Q: The target is a Sigma-70-like protein from Actinomycetota, possibly a single domain of it: MLPPELTPASQIALTLRAVGGLTTAEIARAFLVPEATMAQRISRARQKIRASGARFTVPSDMNPVLHVLYLIFNEGYTASSGPSLHRAELAREAIRLTRIVHALLPSDGEVAGLLALMLLTDARRPARTRADGSLVPLAEQDRSLWDRALVDEGLALVRWALQHTRVGVYQVQAAIAAVHAEAGTAGQTD

The starting design is a 65-residue minibinder: SYEENRKELAEAIFPILDEMGIDEEDAEKVTDLILKMVKMIVDEDDDSEKFAEIYKEAKDIIDSA

Predicted starting complex, target first:
Amino acid sequence: MLPPELTPASQIALTLRAVGGLTTAEIARAFLVPEATMAQRISRARQKIRASGARFTVPSDMNPVLHVLYLIFNEGYTASSGPSLHRAELAREAIRLTRIVHALLPSDGEVAGLLALMLLTDARRPARTRADGSLVPLAEQDRSLWDRALVDEGLALVRWALQHTRVGVYQVQAAIAAVHAEAGTAGQTD
Amino acid sequence: SYEENRKELAEAIFPILDEMGIDEEDAEKVTDLILKMVKMIVDEDDDSEKFAEIYKEAKDIIDSA
């Protein structure tokens, strides 16, 4: 049970801070609010927890948490200008957090679907930029550069989720990404 | 099971294709082709030539829209 005084947004922010070690700036960007606003939300949420004596627990409705994780990932993955190390770390941190959530909820199909979607998308990272930093359109990407370990893990998660759980929105998106990833390997020899 | 999820997956894929500007008849066909490929992934069907043929057919329809 979650502390009754915390809004869903505050619960998500504290979960991301406590479990994932994300900075206030990173969380603020994911929520599309100014950093000062997020800092105030986090500070108020911490005060309520201390005053109530309640322990912070994982929310029973995971949809808002998954949505925030996806927004964090998208911010890190789609950034093509500015400090690329900062953006790549944000996407990898979203994956790490989602792995933690998956470990806590291993039978949740939408958690598995989101993790799969992140892995299948991030597998393309080595093929997205040329040596000069310019972007490579998806159709022109050298698929042999895709991280095969990430592709294989993502495919396994999609397969498991579709076989054992009721399909949801992240599983749908992951299935489409899986089809695209498999098309890149069609006809290749092992 | 995947068969239990197939209809819901189709209903979720179709609007994505519709937003891409693909007409109703072509969107239904592409949805079916995607579902065939997803089933191959779920079943671990390693027939890469069959997969590539289905993928090319779906891509050709999408590209012509």
């Amino acid at each position: 049970m979650l502390p009754p005084e915390l809004t869903p947004a505050s619960q998500i922010a504290l979960t991301l801070r406590a479990v994932g070690g994300l900075t206030t700036a990173e969380i603020a960007r994911a929520f599309l609010v100014p950093e000062a606003t997020m800092a105030q939300r986090i500070s108020r949420a911490r005060q309520k927890i201390r005053a109530s004596g309640a322990r912070f627990t994982v929310p029973s409705d995971m949809n808002p948490v998954l949505h925030v994780l996806y927004l964090i990932f998208n911010e890190g993955y789609t950034a093509s200008s500015g400090p690329s190390l900062h953006r790549a770390e944000l996407a990898r941190e979203a994956i790490r957090l989602t792995r933690i959530v998956h470990a806590l909820l291993p039978s949740d199909g939408e958690v598995a679907g989101l993790l799969a979607l992140m892995l299948l998308t991030d597998a393309r990272r080595p093929a997205r930029t040329r040596a000069d930093g310019s972007l490579v359109p998806l159709a022109e990407q050298d698929r042999s550069l895709w991280d095969r370990a990430l592709v294989d893990e993502g495919l396994a998660l999609v397969r498991w989720a579709l076989q054992h759980t009721r399909v949801g929105v992240y599983q749908v998106q992951a299935a489409i990404a899986a089809v695209h990833a498999e098309a890149g390997t069609a006809g290749q020899t092992d | 099971s995947y068969e239990e999820n197939r209809k819901e997956l189709a209903e979720a894929i179709f609007p994505i294709l519709d937003e891409m500007g693909i007409d109703e008849e072509d969107a239904e066909k592409v949805t079916d082709l995607i579902l065939k490929m997803v089933k191959m992934i779920v079943d671990e069907d390693d027939d890469s030539e069959k997969f590539a043929e289905i993928y090319k057919e779906a891509k050709d329809i999408i590209d012509s829209a």

Which part of the target is the site?

A: It lies between Leu155 and Ala186. One helical stretch carries Arg159, Leu162 and Gln163, a loop holds Thr165, Arg166 and Val167, and another helical stretch includes Val172, Ile176, Val179, His180, Glu182 and Ala183. All structures and outcomes here are computed, with no laboratory measurement behind them.

Q: The first candidate is E8V+E44G, in the binder's first helix and a loop. What do these glutamates touch, and how does it fare?

A: The starting design has no reliable placement on the target, so no contacts can be assigned. The candidate ranks worse and is equally unsettled. Two negative charges go at once, and neither substitution can be blamed alone.

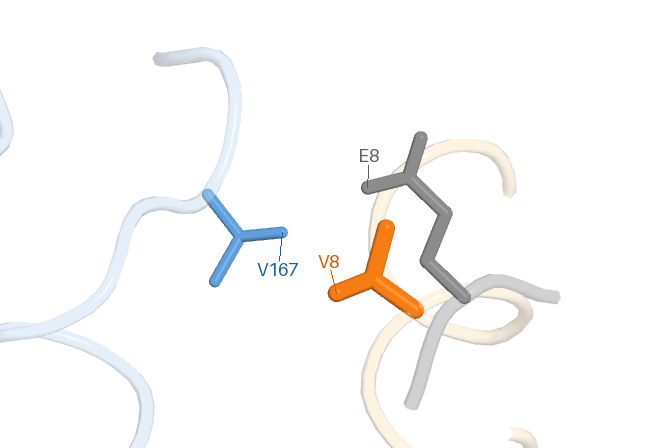
E8V near the target's Val167, with the old side chain gray, the new one orange and target residues blue. Each close-up shows one of several predicted models, with close polar atoms joined by dashes; a bond that most other predictions lack is treated as absent in the text.

Q: What about N5V+E8D, both in the first helix?

A: Neither Asn5 nor Glu8 has a known partner at this stage. The pair is inferior by the score, and its placement stays uncertain. Valine and aspartate both form helices rather poorly, which may contribute.

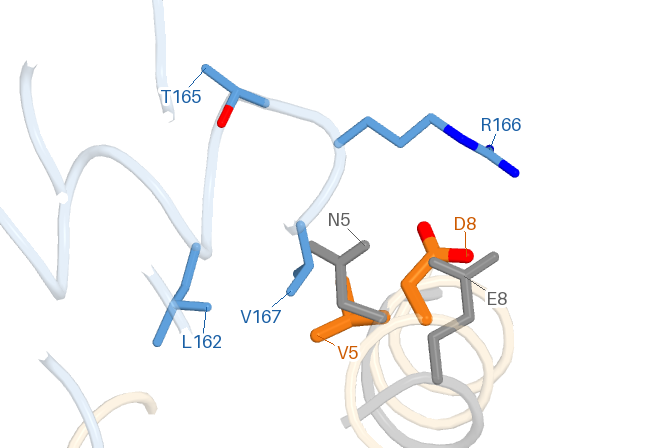
N5V+E8D with the target's Leu162, Thr165, Arg166 and Val167.

Q: And Y2G, near the beginning of that helix?

A: Tyr2 likewise has no dependable contacts, and the substitution is predicted to be damaging. No clear binding mode emerges. Glycine gives up the whole aromatic ring, perhaps removing useful surface.

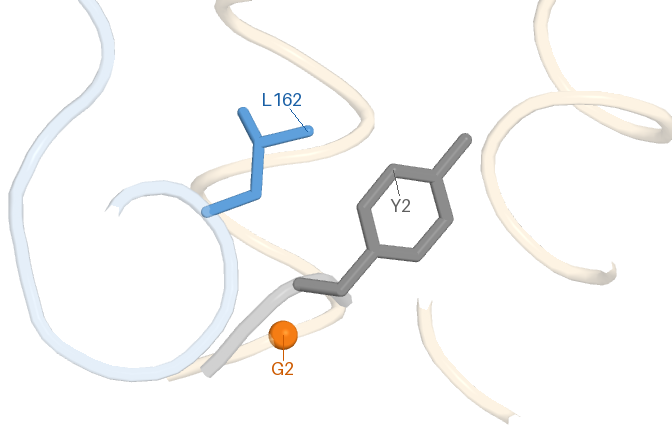
Y2G beside the target's Leu162.

Q: How does N5A do?

A: It trims Asn5, still without an assigned partner, to a methyl group. It ranks worse, again with no settled position. Alanine suits helices, so helix preference alone seems not to be what matters here.

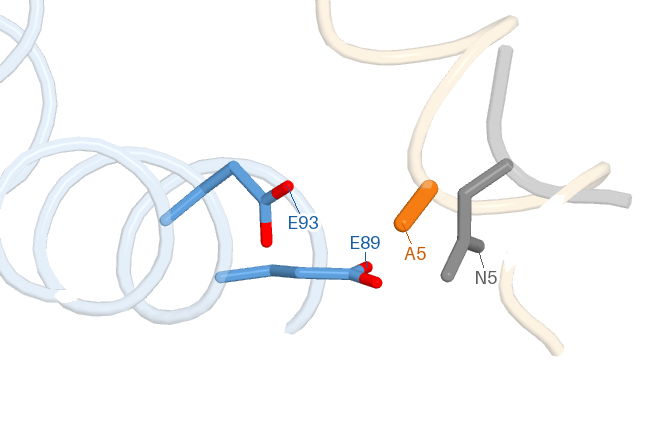
N5A with the target's Glu89 and Glu93.

Q: What happens with A12G+F51W, in the first and third helices?

A: Ala12 and Phe51 have no established contacts either. Predicted affinity decreases, and the complex remains too uncertain to show whether the smaller residue, the larger ring or both are responsible.

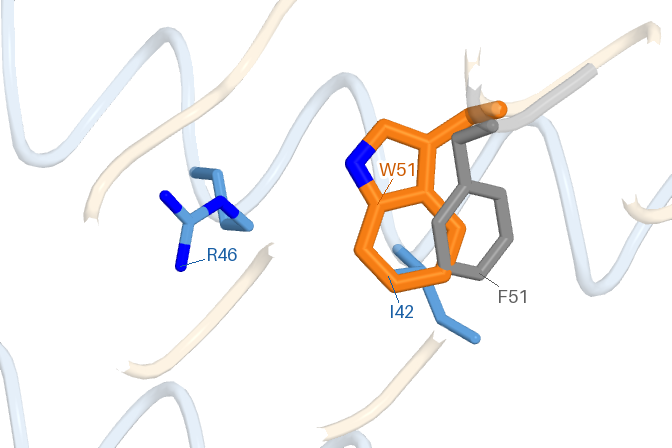
The F51W substitution with the target's Ile42 and Arg46.

Q: And N5M?

A: The unplaced Asn5 trades its polar amide for a longer, nonpolar chain. This candidate is inferior by the score, with no trustworthy contacts to explain why. The starting sequence remains the working design.

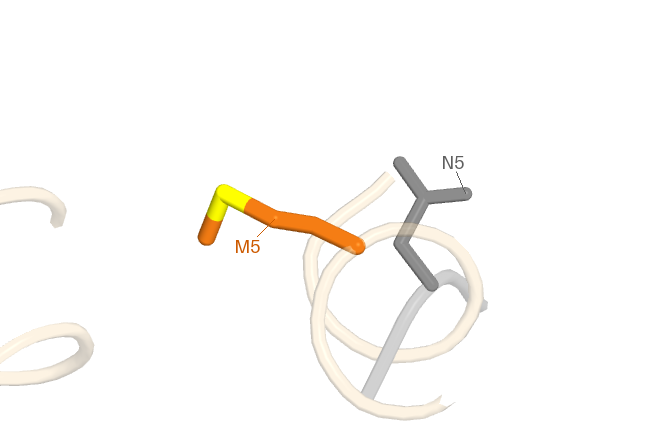
N5M, with no target residue close enough to draw.

Q: What does A10G do, also in the first helix?

A: Ala10 has no identifiable partner. The candidate ranks far better and becomes the working design, now with a defined position on the target. Yet Gly10 makes no consistent contact, so the contacts don't explain the gain. Losing the methyl group might let the binder's helices settle differently.

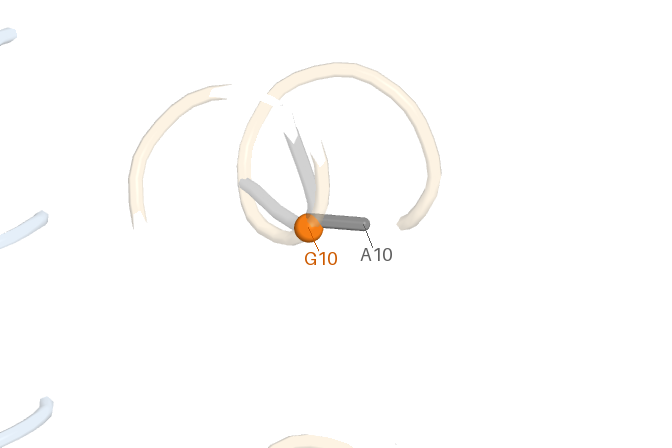
A10G, with no target residue within drawing range.

Q: Next door is L9A. What does the binder's Leu9 touch?

A: It rests against the target's Val172. With alanine, predicted affinity decreases sharply, and the binder loses its clear placement. Leucine probably supplies the reach needed to cover this nonpolar spot, which a methyl group lacks.

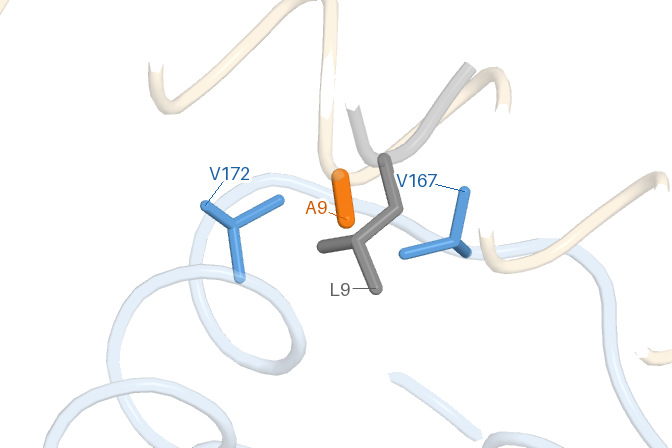
L9A laid onto the earlier pose, with the target's Val167 and Val172.

Q: How about M37F, in the second helix?

A: Met37 lies against the target's Val179. The substitution is predicted to be severely damaging, leaving no reliable arrangement of the complex. Both side chains are hydrophobic, so shape is the likely issue: methionine can bend into a space that a broad, rigid ring may not fit.

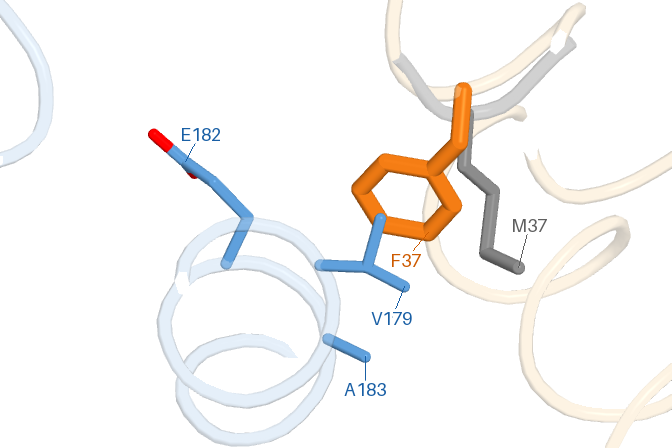
M37F with the target's Val179, Glu182 and Ala183.

Q: What about Y2F+I34Y, in the first and second helices?

A: Tyr2 sits against the target's Leu162, and their backbones share a hydrogen bond. Ile34 has no consistent target contact. The pair ranks better, and both substitutions join the working design.

Phe2 still covers Leu162, though the backbone bond is gone. Tyr34 reaches Val179 and hydrogen-bonds to His180, while the binder's Tyr55 loses its own bond to that histidine. Tyrosine plausibly suits a nonpolar surface with a polar neighbor, offering a ring for one and a hydroxyl for the other. Neither substitution is tested alone, so the credit belongs to the pair.

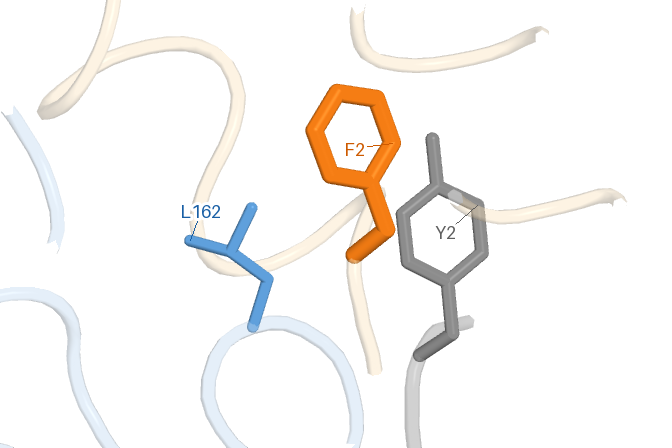
The Y2F substitution beside the target's Leu162.

Q: With N5R, what is the binder's Asn5 doing beforehand, and what follows?

A: Asn5 hydrogen-bonds to the target backbone at Leu162, Thr165 and Val167, and nestles against Arg166 and Val167. Arginine is far inferior by the score. It touches Thr165 and Val167 but keeps only the bond to Thr165, and the binder's Glu8 loses its salt bridge with Arg166. A long, positive side chain probably fits poorly in a snug loop that already carries an arginine.

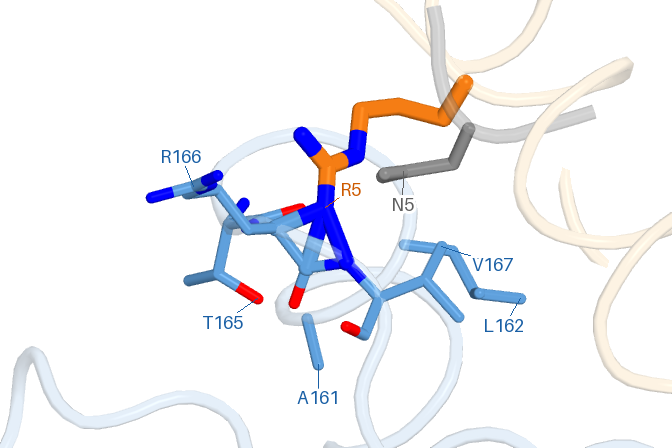
N5R with the target's Ala161, Leu162, Thr165, Arg166 and Val167.

Q: How does F51N+Y55N fare in the third helix?

A: Phe51 covers the target's Val179, Glu182 and Ala183, while Tyr55 covers Val179, His180 and Ala183. Predicted affinity decreases steeply, and the binder no longer settles anywhere convincingly. Small polar amides probably cannot replace two rings over this largely nonpolar patch, although each ring's share is unknown.

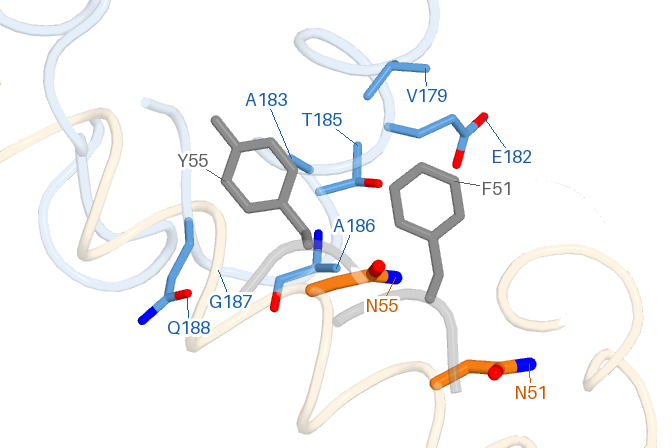
F51N+Y55N laid onto the earlier pose, with target residues including Val179, Glu182, Ala183 and Ala186.

Q: What about N5Q?

A: Asn5 holds the backbone of the target's Leu162, Thr165 and Val167, and glutamine offers the same amide on a chain one carbon longer. It ranks far worse. Gln5 keeps the bonds to Thr165 and Val167 and still lies against Arg166 and Val167, but the Leu162 bond disappears. Backbone groups have little freedom to adjust, so the amide's exact reach seems to matter.

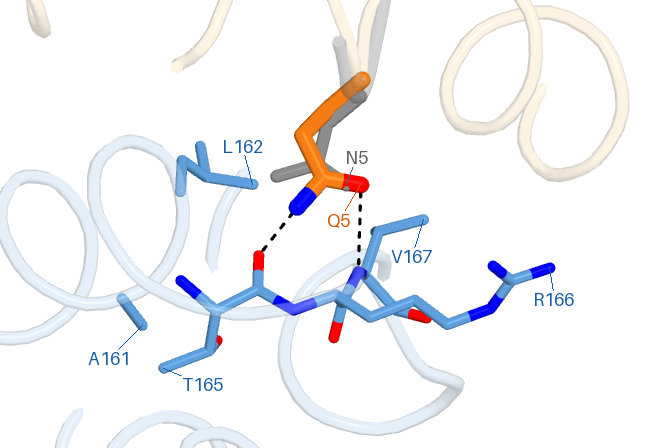
N5Q with the target's Ala161, Leu162, Thr165, Arg166 and Val167.

Q: And N5Y+E8Q?

A: Alongside Asn5's backbone bonds, Glu8 forms a salt bridge with the target's Arg166 and leans on Val167. The combination is predicted to be heavily damaging.

Tyr5 touches Leu162 and Val167 without those hydrogen bonds, and neutral Gln8 meets Val167 and Gly168 with no salt bridge. Elsewhere, the binder's Glu4 gains contact with Val167 and its Leu9 with Ile176, while Ser1 loses its bond to Gln163 and Ala12 leaves Val172. The added packing apparently cannot replace the polar interactions, though the two substitutions' effects can't be separated.

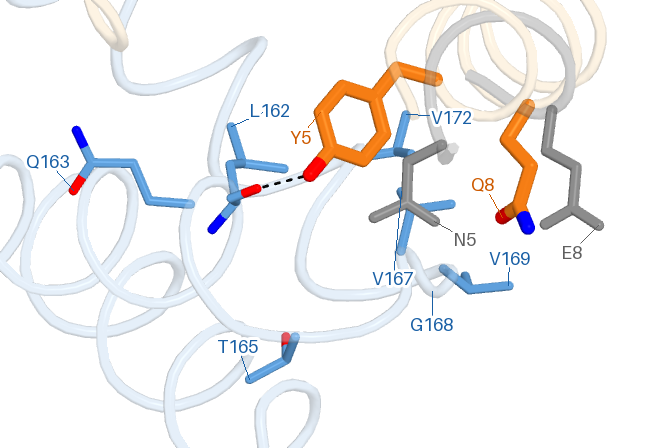
N5Y+E8Q with target residues including Leu162, Thr165, Val167 and Gly168.

Q: What happens with S1Y, at the binder's amino terminus?

A: Ser1 shares a backbone hydrogen bond with the target's Gln163. The candidate ranks much worse. Tyr1 only grazes Leu162 and Gln163, the bond is lost, and the binder shifts on the target. A bulky ring may keep the two backbones from approaching closely.

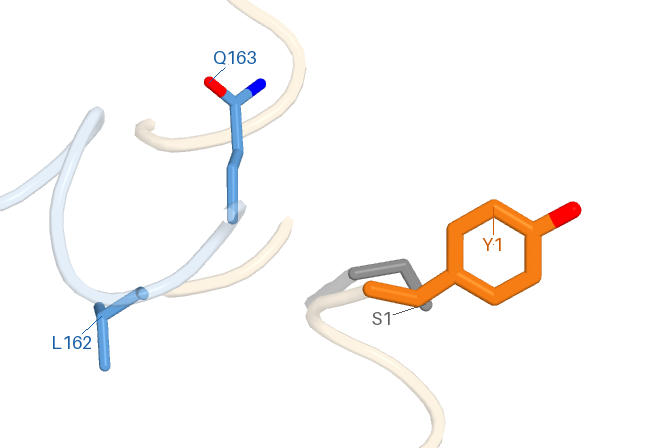
S1Y with the target's Leu162 and Gln163.

Q: How does A12G do without F51W?

A: In the working design, Ala12 contacts the target's Val172. The substitution is predicted to be advantageous and is carried forward. Gly12 hardly brushes Val172, but the binder's Leu9 now also meets Leu162 and Val167, and its Ile16 reaches Ile176. Removing the methyl group may let the helix seat its larger side chains more fully. The earlier pairing was made on the starting sequence, so the contrast doesn't prove that F51W was at fault.

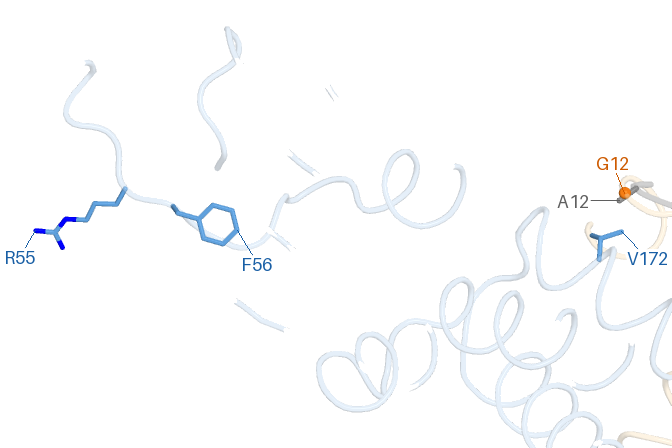
A12G with the target's Arg55, Phe56 and Val172.

Q: And S48K, in the third helix?

A: Ser48 touches the target's Ala186. Lysine is predicted to be tolerated, ranking about the same, and is not kept. It retains Ala186 and adds contact with Thr189. This position is probably at the rim, where a longer chain finds room but contributes little.

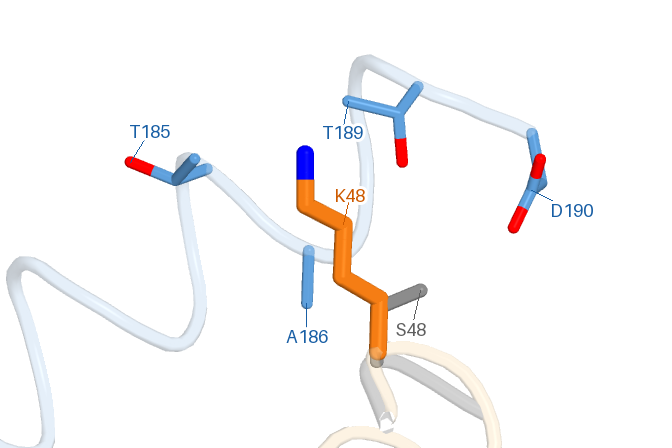
S48K with the target's Thr185, Ala186, Thr189 and Asp190.

Q: Which design is best overall?

A: The one carrying Y2F+A10G+A12G+I34Y, which ranks far better than the start and has a confidently predicted interface: SFEENRKELGEGIFPILDEMGIDEEDAEKVTDLYLKMVKMIVDEDDDSEKFAEIYKEAKDIIDSA

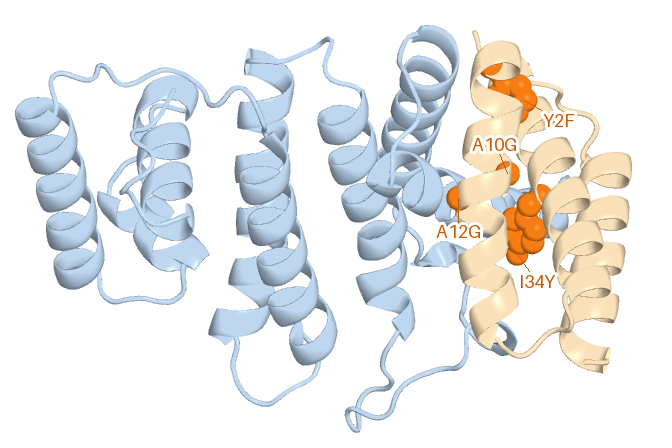
The final complex, with the target pale blue, the binder pale orange and the side chains that differ from the start as orange spheres.

Q: What does this target want from a binder?

A: The predictions favor a precise polar fit at the target's loop, next to broad nonpolar coverage. Binder position 5 prefers asparagine, whose short amide bonds to the backbone of Leu162, Thr165 and Val167; every replacement tried, alone or paired, ranks worse. Glu8 complements Arg166, though it is never changed alone. Serine at position 1 allows the backbone bond to Gln163, and an aromatic ring at position 2 covers Leu162.

Along the first helix, the modelled interface uses Leu9 against Leu162, Val167 and Val172, with Ile13 and Ile16 against Ile176. Glycine is favored at positions 10 and 12, apparently for indirect reasons. Around the target's Val179 gather the binder's flexible Met37 and the rings of Tyr34, Phe51 and Tyr55, with Tyr34 also hydrogen-bonding to His180. Ile41 joins them and bonds through its backbone to Arg159, while Val42 lies against Leu162 and Gln163; neither of these binder positions is varied. Position 48 accepts serine or lysine.

The predictions argue against a bulky ring at position 1 or 37, a longer or nonpolar side chain at 5, shrinking Leu9 to alanine, and replacing the rings at 51 and 55 together with small polar residues.